# Fitting a helical minibinder to RimM

The target was RimM from Alphaproteobacteria, a maturation factor of the small ribosomal subunit. The sequence used may represent only one domain.

Target sequence: MYSKDFILVGSIVGLHGLRGYLKVKSFLENPKDIFKFDEYFINKLSFSSILLKFNKKSVFICELVGINSIEEAKKFVNNDIFIYKSSLPKIDKDETYLNDLISFNVELESGLYLGELVKFYDFGAGPIIGVKQGHKEKMLPFSDNFIINIDQDLRVITLSSNIKTLIN

Starting binder: EKEDEIEEEFRELGKLFRKGKREEVFKKAEKLIKKIDPEHREKVREIVEIIRKNKKNLRDKIIELMVLLLQYLREALEKQ

Here is the predicted structure of the unmutated complex.
Amino acid sequence: MYSKDFILVGSIVGLHGLRGYLKVKSFLENPKDIFKFDEYFINKLSFSSILLKFNKKSVFICELVGINSIEEAKKFVNNDIFIYKSSLPKIDKDETYLNDLISFNVELESGLYLGELVKFYDFGAGPIIGVKQGHKEKMLPFSDNFIINIDQDLRVITLSSNIKTLIN
Amino acid sequence: EKEDEIEEEFRELGKLFRKGKREEVFKKAEKLIKKIDPEHREKVREIVEIIRKNKKNLRDKIIELMVLLLQYLREALEKQ
């Protein structure tokens, strides 16, 4: 059952209160992204969500669905929180996932070929891709607003024609 | 080395954006706009004005601004 396709995203570091709430520390670059997934693996059990109740400085106070007492919650303290690697597209594209897309062909939804993805940049607002066609590299945004589809089998990224306003 | 300087300017722009310092973002953007070829300045300034007036999708518009500025700054360097 366990495989290389799991990613460590956080840890349960303690209990909070009498209702079985848990202190969760996120290891993600944007800590609140830990709540964006639809399947979590903790202590070899699967959970459909982790519910944020409130923040304390460096940890989140959370509920695991179905865990309603201190006795139940104790079983999860000091356990790591994992997700499937395939769940990564549900957060802002991180550099590890994006590096897997190097060499993909990039096209518009019209079918116009733009080039090969050769580099990523992120200056703090989100990913920008370098797309090379011939000797020229074009800079394009790589945000959900412009991404129509990423086909892993064909190794093709399809971008919205709205991106034409950024192409000179 | 000049490419590294350009990238550092954009890291600073992103830092100002993440801190919510909107007017400093606009001031930094204008400084960069003055370094690109004059024929491209109006197009980039239009994006700045959209960001200034737009309360939704601001992050995506900042990315678009960075893309255009980076493209045009690189073009200006190649023409030196």

The site combined a loop running from Phe123 to Pro127, strands bearing Tyr121, Ile128 and Glu137 through Pro141, and helical segments carrying Asn145, Phe146, Ile163, Leu166 and Ile167. The 80-residue binder laid its fourth helix across this surface, while its first helix met the loop. Below, mutations always refer to the binder, and residues numbered above 80 belong to the target.

All structures and binding outcomes were computed, and none was tested by experiment. Each variant was made from the best design so far and compared with it.

## 1. F10W + Y72F

The binder's Phe10 rested on target Phe123, while Tyr72 had no stable contact. With F10W + Y72F in place, the binder was predicted to fall far short of the starting design. No reliable binding arrangement emerged. Tryptophan may have been too bulky beside Phe123, though the mutations were not separated. The pair was discarded.

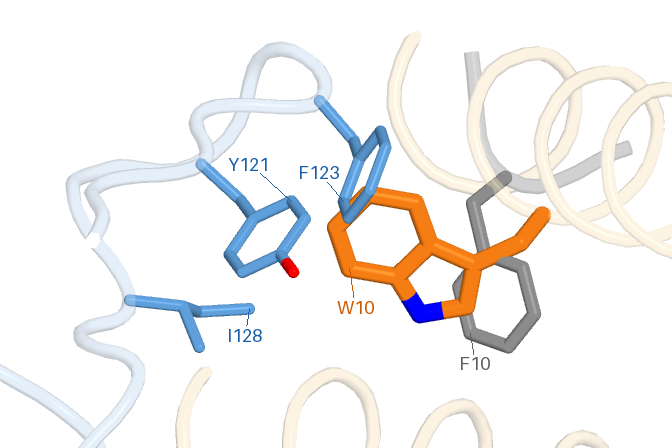
F10W overlaid on the earlier complex near Tyr121, Phe123 and Ile128, with the old side chain gray, the new one orange and target residues blue. Throughout, dashed lines are the polar contacts of just the one model drawn; the text follows the consensus of the predictions, so the two can differ.

## 2. G14Y + Y72H

Gly14 of the first helix grazed target Phe123 and Gly124, and Tyr72 was again exchanged. The computed verdict was a large loss, and the pair was dropped. The binder could not be placed with confidence. Glycine lets a helix approach another chain closely, and a tyrosine ring plausibly obstructed that approach.

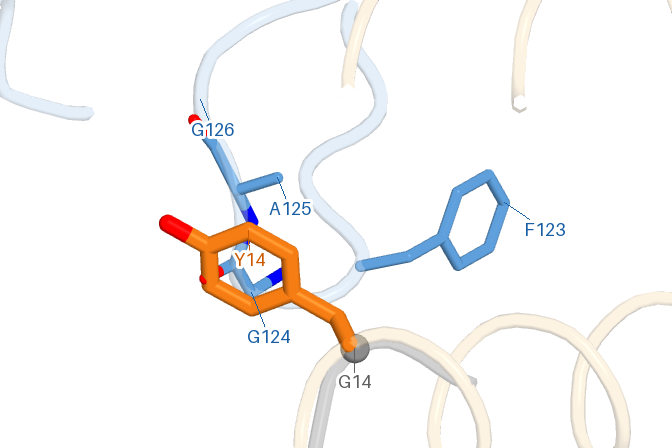
G14Y overlaid on the earlier complex beside target Phe123 through Gly126.

## 3. G14T + V67M

This variant changed Gly14 together with Val67, which sat against target Ile128, Met139, Leu140 and Pro141. The prediction marked it as a much worse binder, and it was set aside. Again no dependable complex was obtained. Both mutations added volume where the chains already met, so either could have caused crowding.

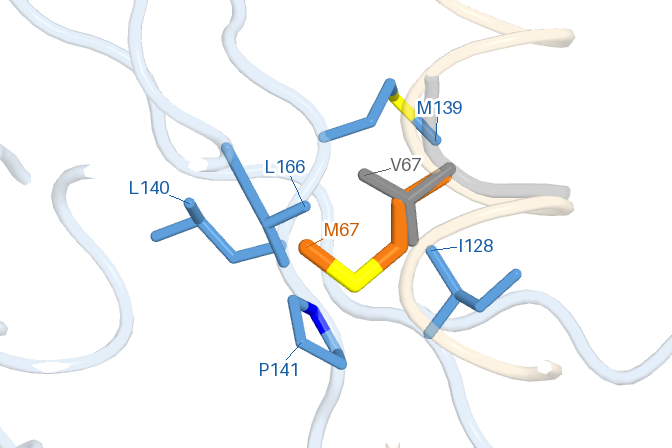
V67M overlaid on the earlier complex among target Ile128, Met139, Leu140, Pro141 and Leu166.

## 4. E64I

Glu64, on the fourth helix, lay against target Phe146 and Leu166. The E64I variant's modelled grip was tighter than before, and it became the best design so far. Isoleucine kept those neighbours and also reached Ile167. Burying a carboxylate among nonpolar groups costs favourable interactions with water, so a branched hydrocarbon probably suited this patch better.

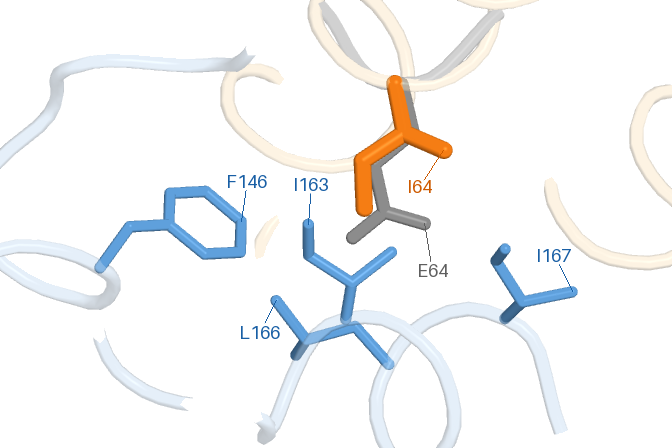
E64I beside target Phe146, Ile163, Leu166 and Ile167.

## 5. D60Q + I63F

Asp60 hydrogen-bonded to target Ser143 and Asn145, while Ile63 nestled against Ala125, Gly126, Ile128 and Pro141. The variant was expected to bind less avidly than the E64I design and was not kept. Gln60 only brushed Asn145 and Phe146. Phe63 added contact with Pro127, but the binder's Arg59 lost its bond to the Ala125 backbone. The rigid ring may have fitted poorly, or the lost polar bonds may have mattered.

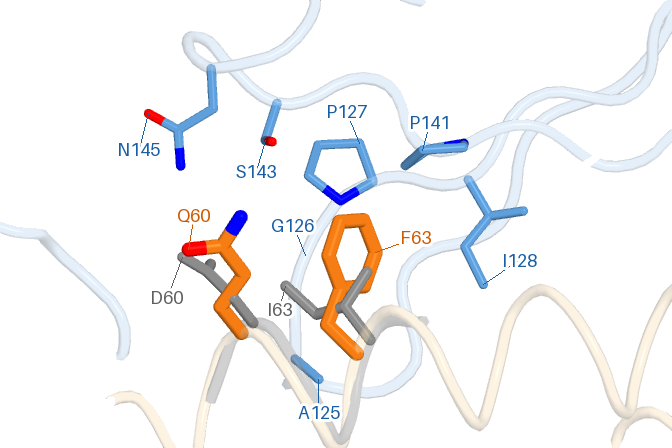
I63F and D60Q near target Ala125 through Ile128, Pro141, Ser143 and Asn145.

## 6. N57L

Asn57, in a binder loop, made only glancing contact with target Asn145 and Leu166. With N57L in place, the binder appeared weaker in the model, so asparagine stayed. Leucine found no lasting partner, and the binder shifted, breaking the bonds from Arg59 to Ala125 and from Asp60 to Ser143. Asparagine may have helped shape the loop leading into the fourth helix.

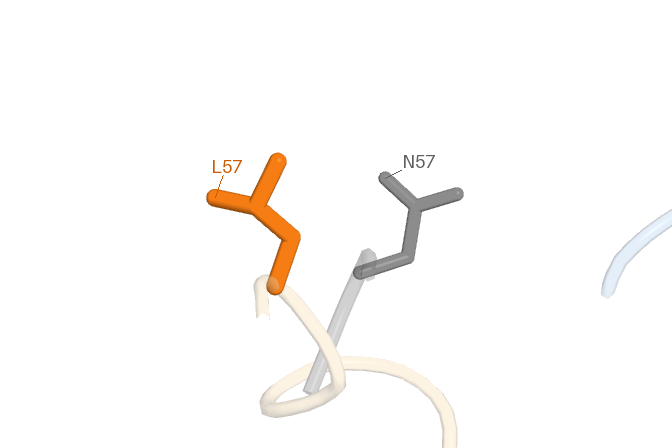
N57L, with no target residue near enough to be shown.

## 7. F10V + R22P

Phe10 contacted target Phe123, whereas Arg22, on the second helix, made no regular contact. The computed verdict was neutral, and neither mutation was retained. Valine still touched Phe123, and in a shifted arrangement the binder's Arg11 joined it, although Gln71 and Arg74 lost polar contacts. Position 10 apparently did not require an aromatic ring.

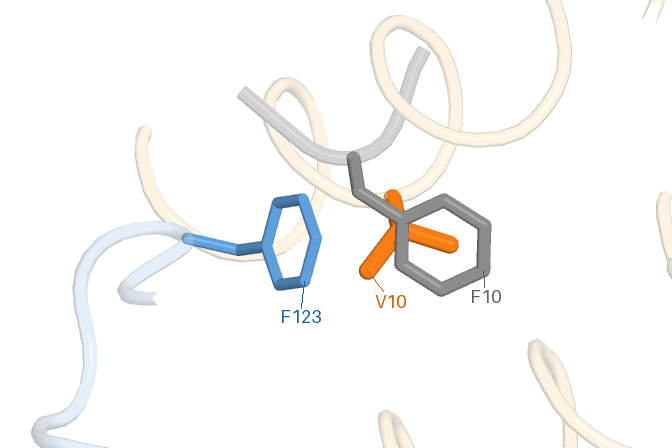
F10V beside target Phe123.

## 8. R18N + E78R

Arg18 leaned on target Gly124, and Glu78 had no persistent partner. The change was predicted to be about neutral and was not adopted. Asn18 hydrogen-bonded to the Gly124 backbone, while Arg78 remained unengaged. A short polar side chain seemed an adequate substitute at this edge.

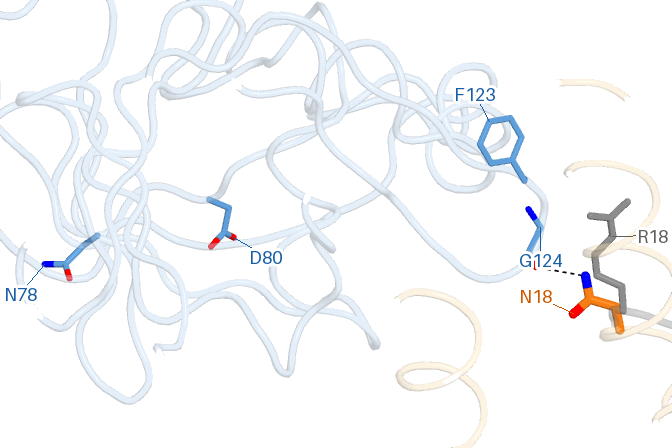
R18N near the target's Phe123, Gly124, Asn78 and Asp80.

## 9. I63H + R74P

Ile63 lay between the target loop and Pro141, while Arg74 formed a hydrogen bond with Tyr121 and a salt bridge with Glu137. The variant's modelled grip was no tighter or looser than before, so the E64I design remained. The binder shifted, and His63 bonded to the backbone of Gly126 and Pro127. Pro74, a poor helix former, lost arginine's contacts. A gain and a loss may have cancelled.

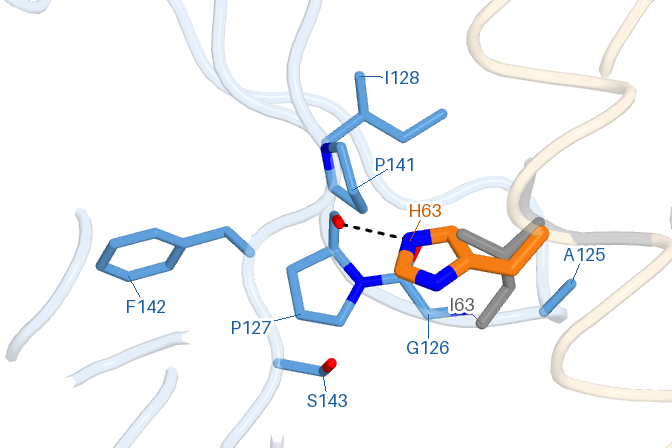
I63H near target Ala125 through Ile128 and Pro141 through Ser143.

## 10. I47S + Q71H

Ile47, on the third helix, skimmed target Ile167, and Gln71 hydrogen-bonded to the Met139 backbone. The variant was expected to bind less avidly than the best design so far and was rejected. Neither replacement held a contact, and the binder moved. Histidine perhaps could not match glutamine's reach to the strand, while serine may have weakened the binder's own packing.

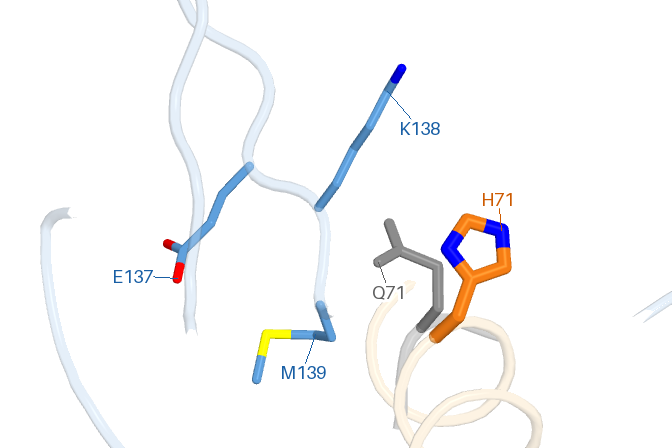
Q71H beside target Glu137, Lys138 and Met139.

## 11. R11K + G14A

Arg11 lightly touched target Phe123, and Gly14 lay just off Phe123 and Gly124. With R11K + G14A in place, the binder was predicted to perform far worse, and the pair was abandoned. Lys11 stayed marginal, but Ala14 pressed on Gly124. The binder shifted, and its Phe17, Arg59 and Met66 all lost their packing against Ala125. Even a methyl group may have wedged the loop away, consistent with the other Gly14 variants.

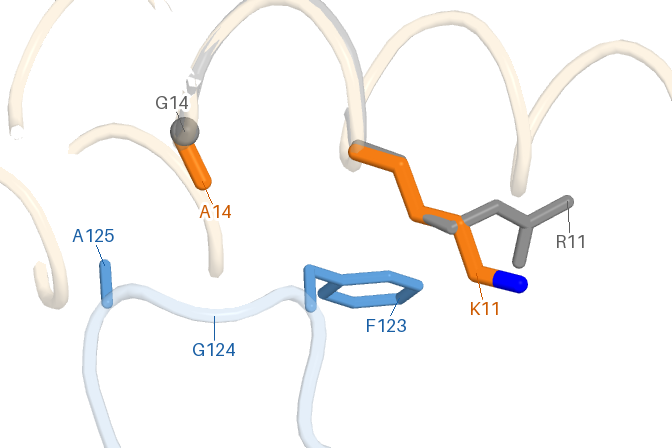
G14A and R11K beside target Phe123, Gly124 and Ala125.

## 12. I63H + Y72F

Ile63, seated against target Ala125, Gly126, Ile128 and Pro141, was now changed alongside the non-contacting Tyr72. The computed verdict was a gain, and both mutations joined E64I in the best design so far. His63 again bonded to the Gly126 and Pro127 backbone, and a shift brought Ile64 onto Pro141. Phe72 stayed clear of the target. Satisfying the loop's backbone while keeping Arg74 may explain the result, though Phe72 could have helped indirectly.

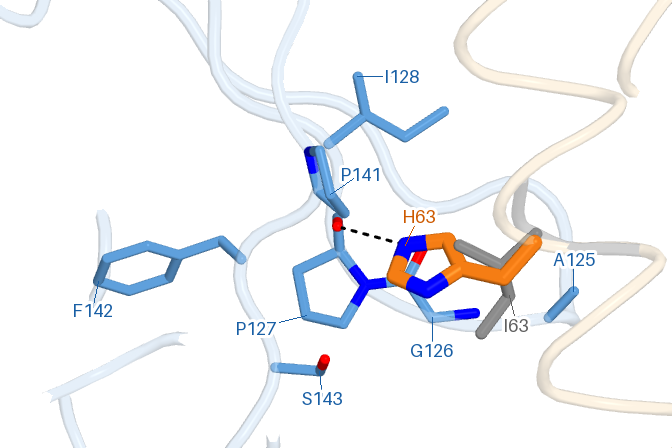
I63H against target Ala125 through Ile128 and Pro141 through Ser143.

## 13. V67W + Q71M

Val67 covered target Ile128 and Met139 through Pro141, and Gln71 bonded to the Met139 backbone. The prediction indicated a worse binder, and the pair was declined. Trp67 took over that backbone bond and spread to Ile163, Leu166 and Ile167, while Met71 touched Ile167. However, the binder's Ile64 lost Pro141 and Leu166. The large ring may have gained its contacts by displacing a well-fitted neighbour.

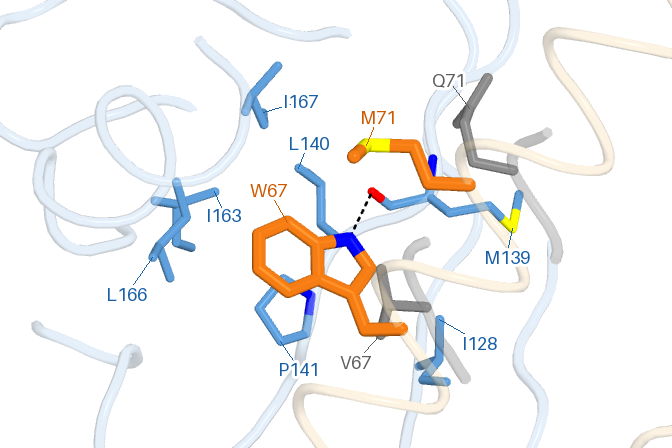
V67W and Q71M among target Ile128, Met139 through Pro141, Ile163, Leu166 and Ile167.

## 14. H63Q + Q71L

His63 bonded to and packed against the target loop, while Gln71 held Met139. The variant's modelled grip was much looser than before, and it was discarded. Gln63 preserved the loop hydrogen bonds but no longer packed on Ala125, Gly126 or Pro127, and Leu71 lost touch with the target. Those bonds alone evidently did not suffice, and losing the anchor on Met139 probably contributed.

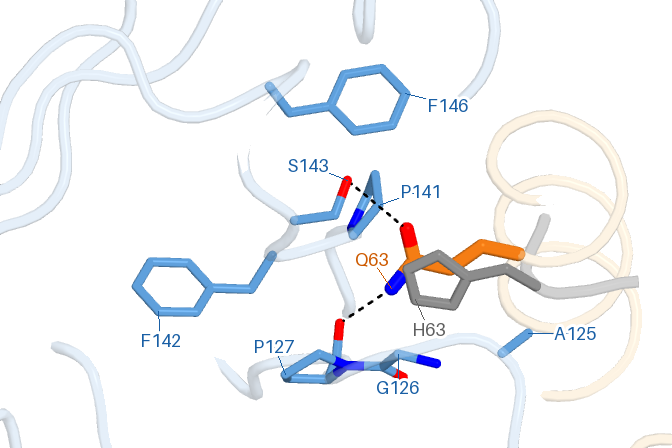
H63Q near target Ala125, Gly126, Pro127, Pro141 and Phe146.

## 15. D60L

In the best design so far, Asp60 only grazed target Asn145. The D60L variant was expected to bind about equally well, so aspartate stayed. Leucine settled on Asn145, but the binder's Ile64 lost Pro141 and Phe146. Nonpolar bulk at this polar rim seemed to trade one contact for others.

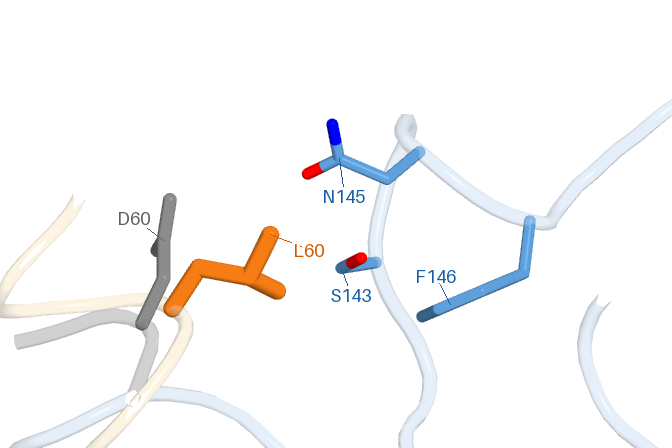
D60L beside target Ser143, Asn145 and Phe146.

## 16. I62M + H63R

Ile62 touched target Ala125, and His63 bonded to the Gly126 and Pro127 backbone. With I62M + H63R in place, the binder was predicted to underperform, and neither was kept. Met62 retained Ala125, and Arg63 bonded to the backbone of Ala125, Pro127 and Phe142, while Ile64 lost Pro141. Confining a long, charged side chain may have cost more than its bonds returned.

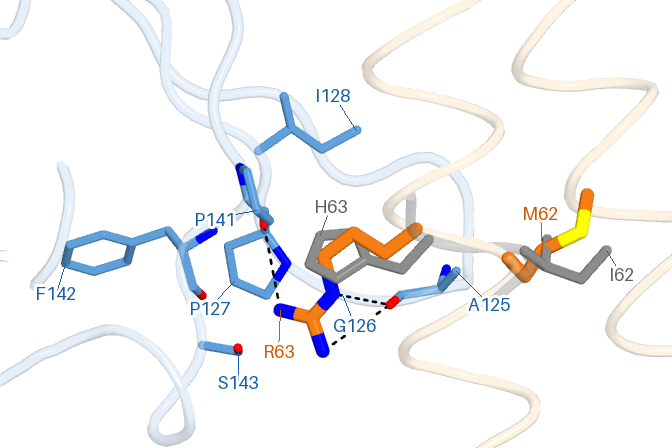
H63R and I62M near target Ala125 through Ile128 and Pro141 through Ser143.

## 17. F10L + H63L

Phe10 lay on target Phe123, and His63 sat between the loop and Pro141. The computed verdict was a gain, and both mutations were carried forward. Leu10 kept Phe123. Leu63 gave up the backbone bonds but contacted Ile128 and Phe146 as well as Ala125, Gly126 and Pro141. The bonds from the binder's Arg59 to Ala125 and Asp60 to Ser143 returned. Leucine's shape probably suited this largely nonpolar hollow, although the credit could not be divided between the mutations.

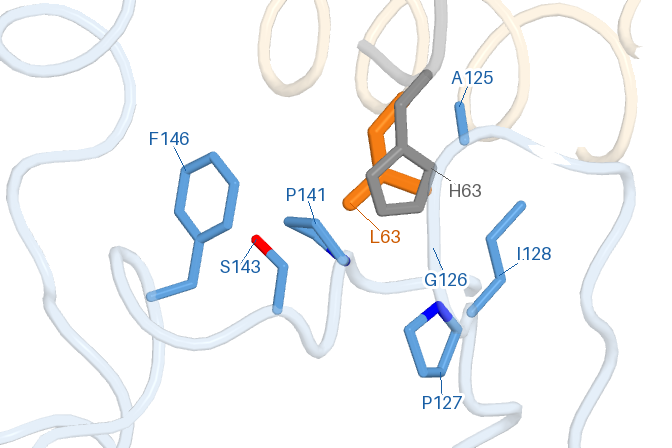
H63L among target Ala125 through Ile128, Pro141, Ser143 and Phe146.

## 18. R11Y

Arg11 now rested against target Phe123. The change was predicted to be roughly neutral and was not taken up. Tyrosine kept Phe123 and added a hydrogen bond to target Lys85. That peripheral bond probably offered little advantage over hydration.

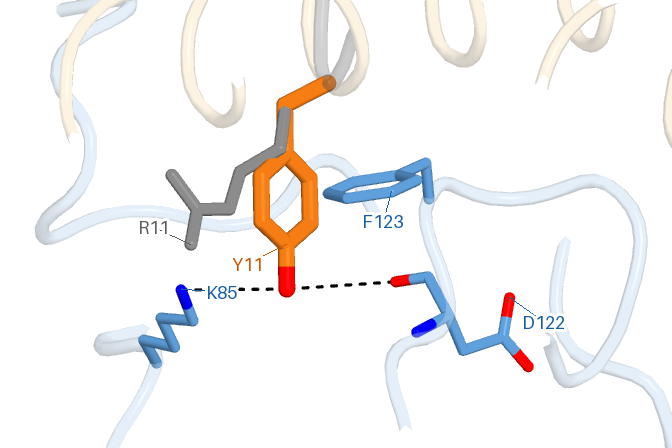
R11Y near target Lys85, Asp122 and Phe123.

## What the predictions favoured

The best design overall was variant 17, which differed from the start by F10L + I63L + E64I + Y72F and was predicted to bind far better.

Final binder: EKEDEIEEELRELGKLFRKGKREEVFKKAEKLIKKIDPEHREKVREIVEIIRKNKKNLRDKILILMVLLLQFLREALEKQ

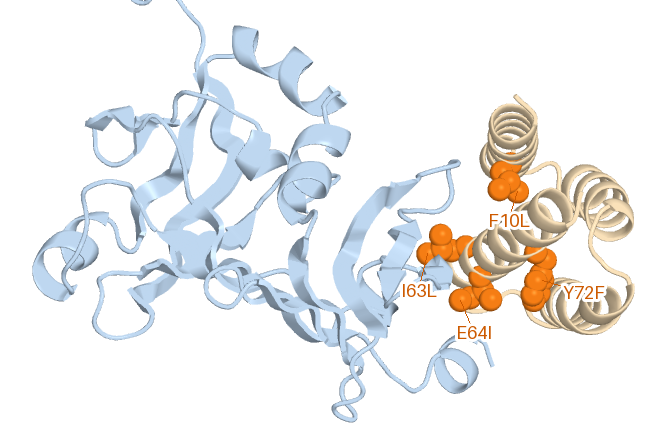
The final complex, with the target pale blue, the binder pale orange and side chains changed from the start as orange spheres.

The predictions favoured a centre of moderately sized aliphatic side chains on the binder's fourth helix: Leu63 between the target loop and Pro141, Ile64 against Pro141, Phe146 and Ile163, and Val67 over Ile128 and Met139. Only at position 64 was a gain traced to a single mutation. Histidine also served at 63, whereas variants with phenylalanine, glutamine or arginine there fared worse.

Polar residues framed this centre. Arg59 and Gln71 bonded to the target backbone at Ala125 and Met139, and Arg74 engaged Tyr121 and Glu137. Every variant lacking Gln71 lost ground, although each carried a second mutation. On the first helix, the models favoured a modest nonpolar residue at 10, against Phe123, and glycine at 14. Positions 11, 18 and 60 were more tolerant.

The predictions argued against a charge at 64, leucine in place of Asn57 and, on the evidence of paired mutations, extra bulk at 10, 14 or 67. A close fit to the target's loop and nonpolar patch appeared to matter more than additional contacts.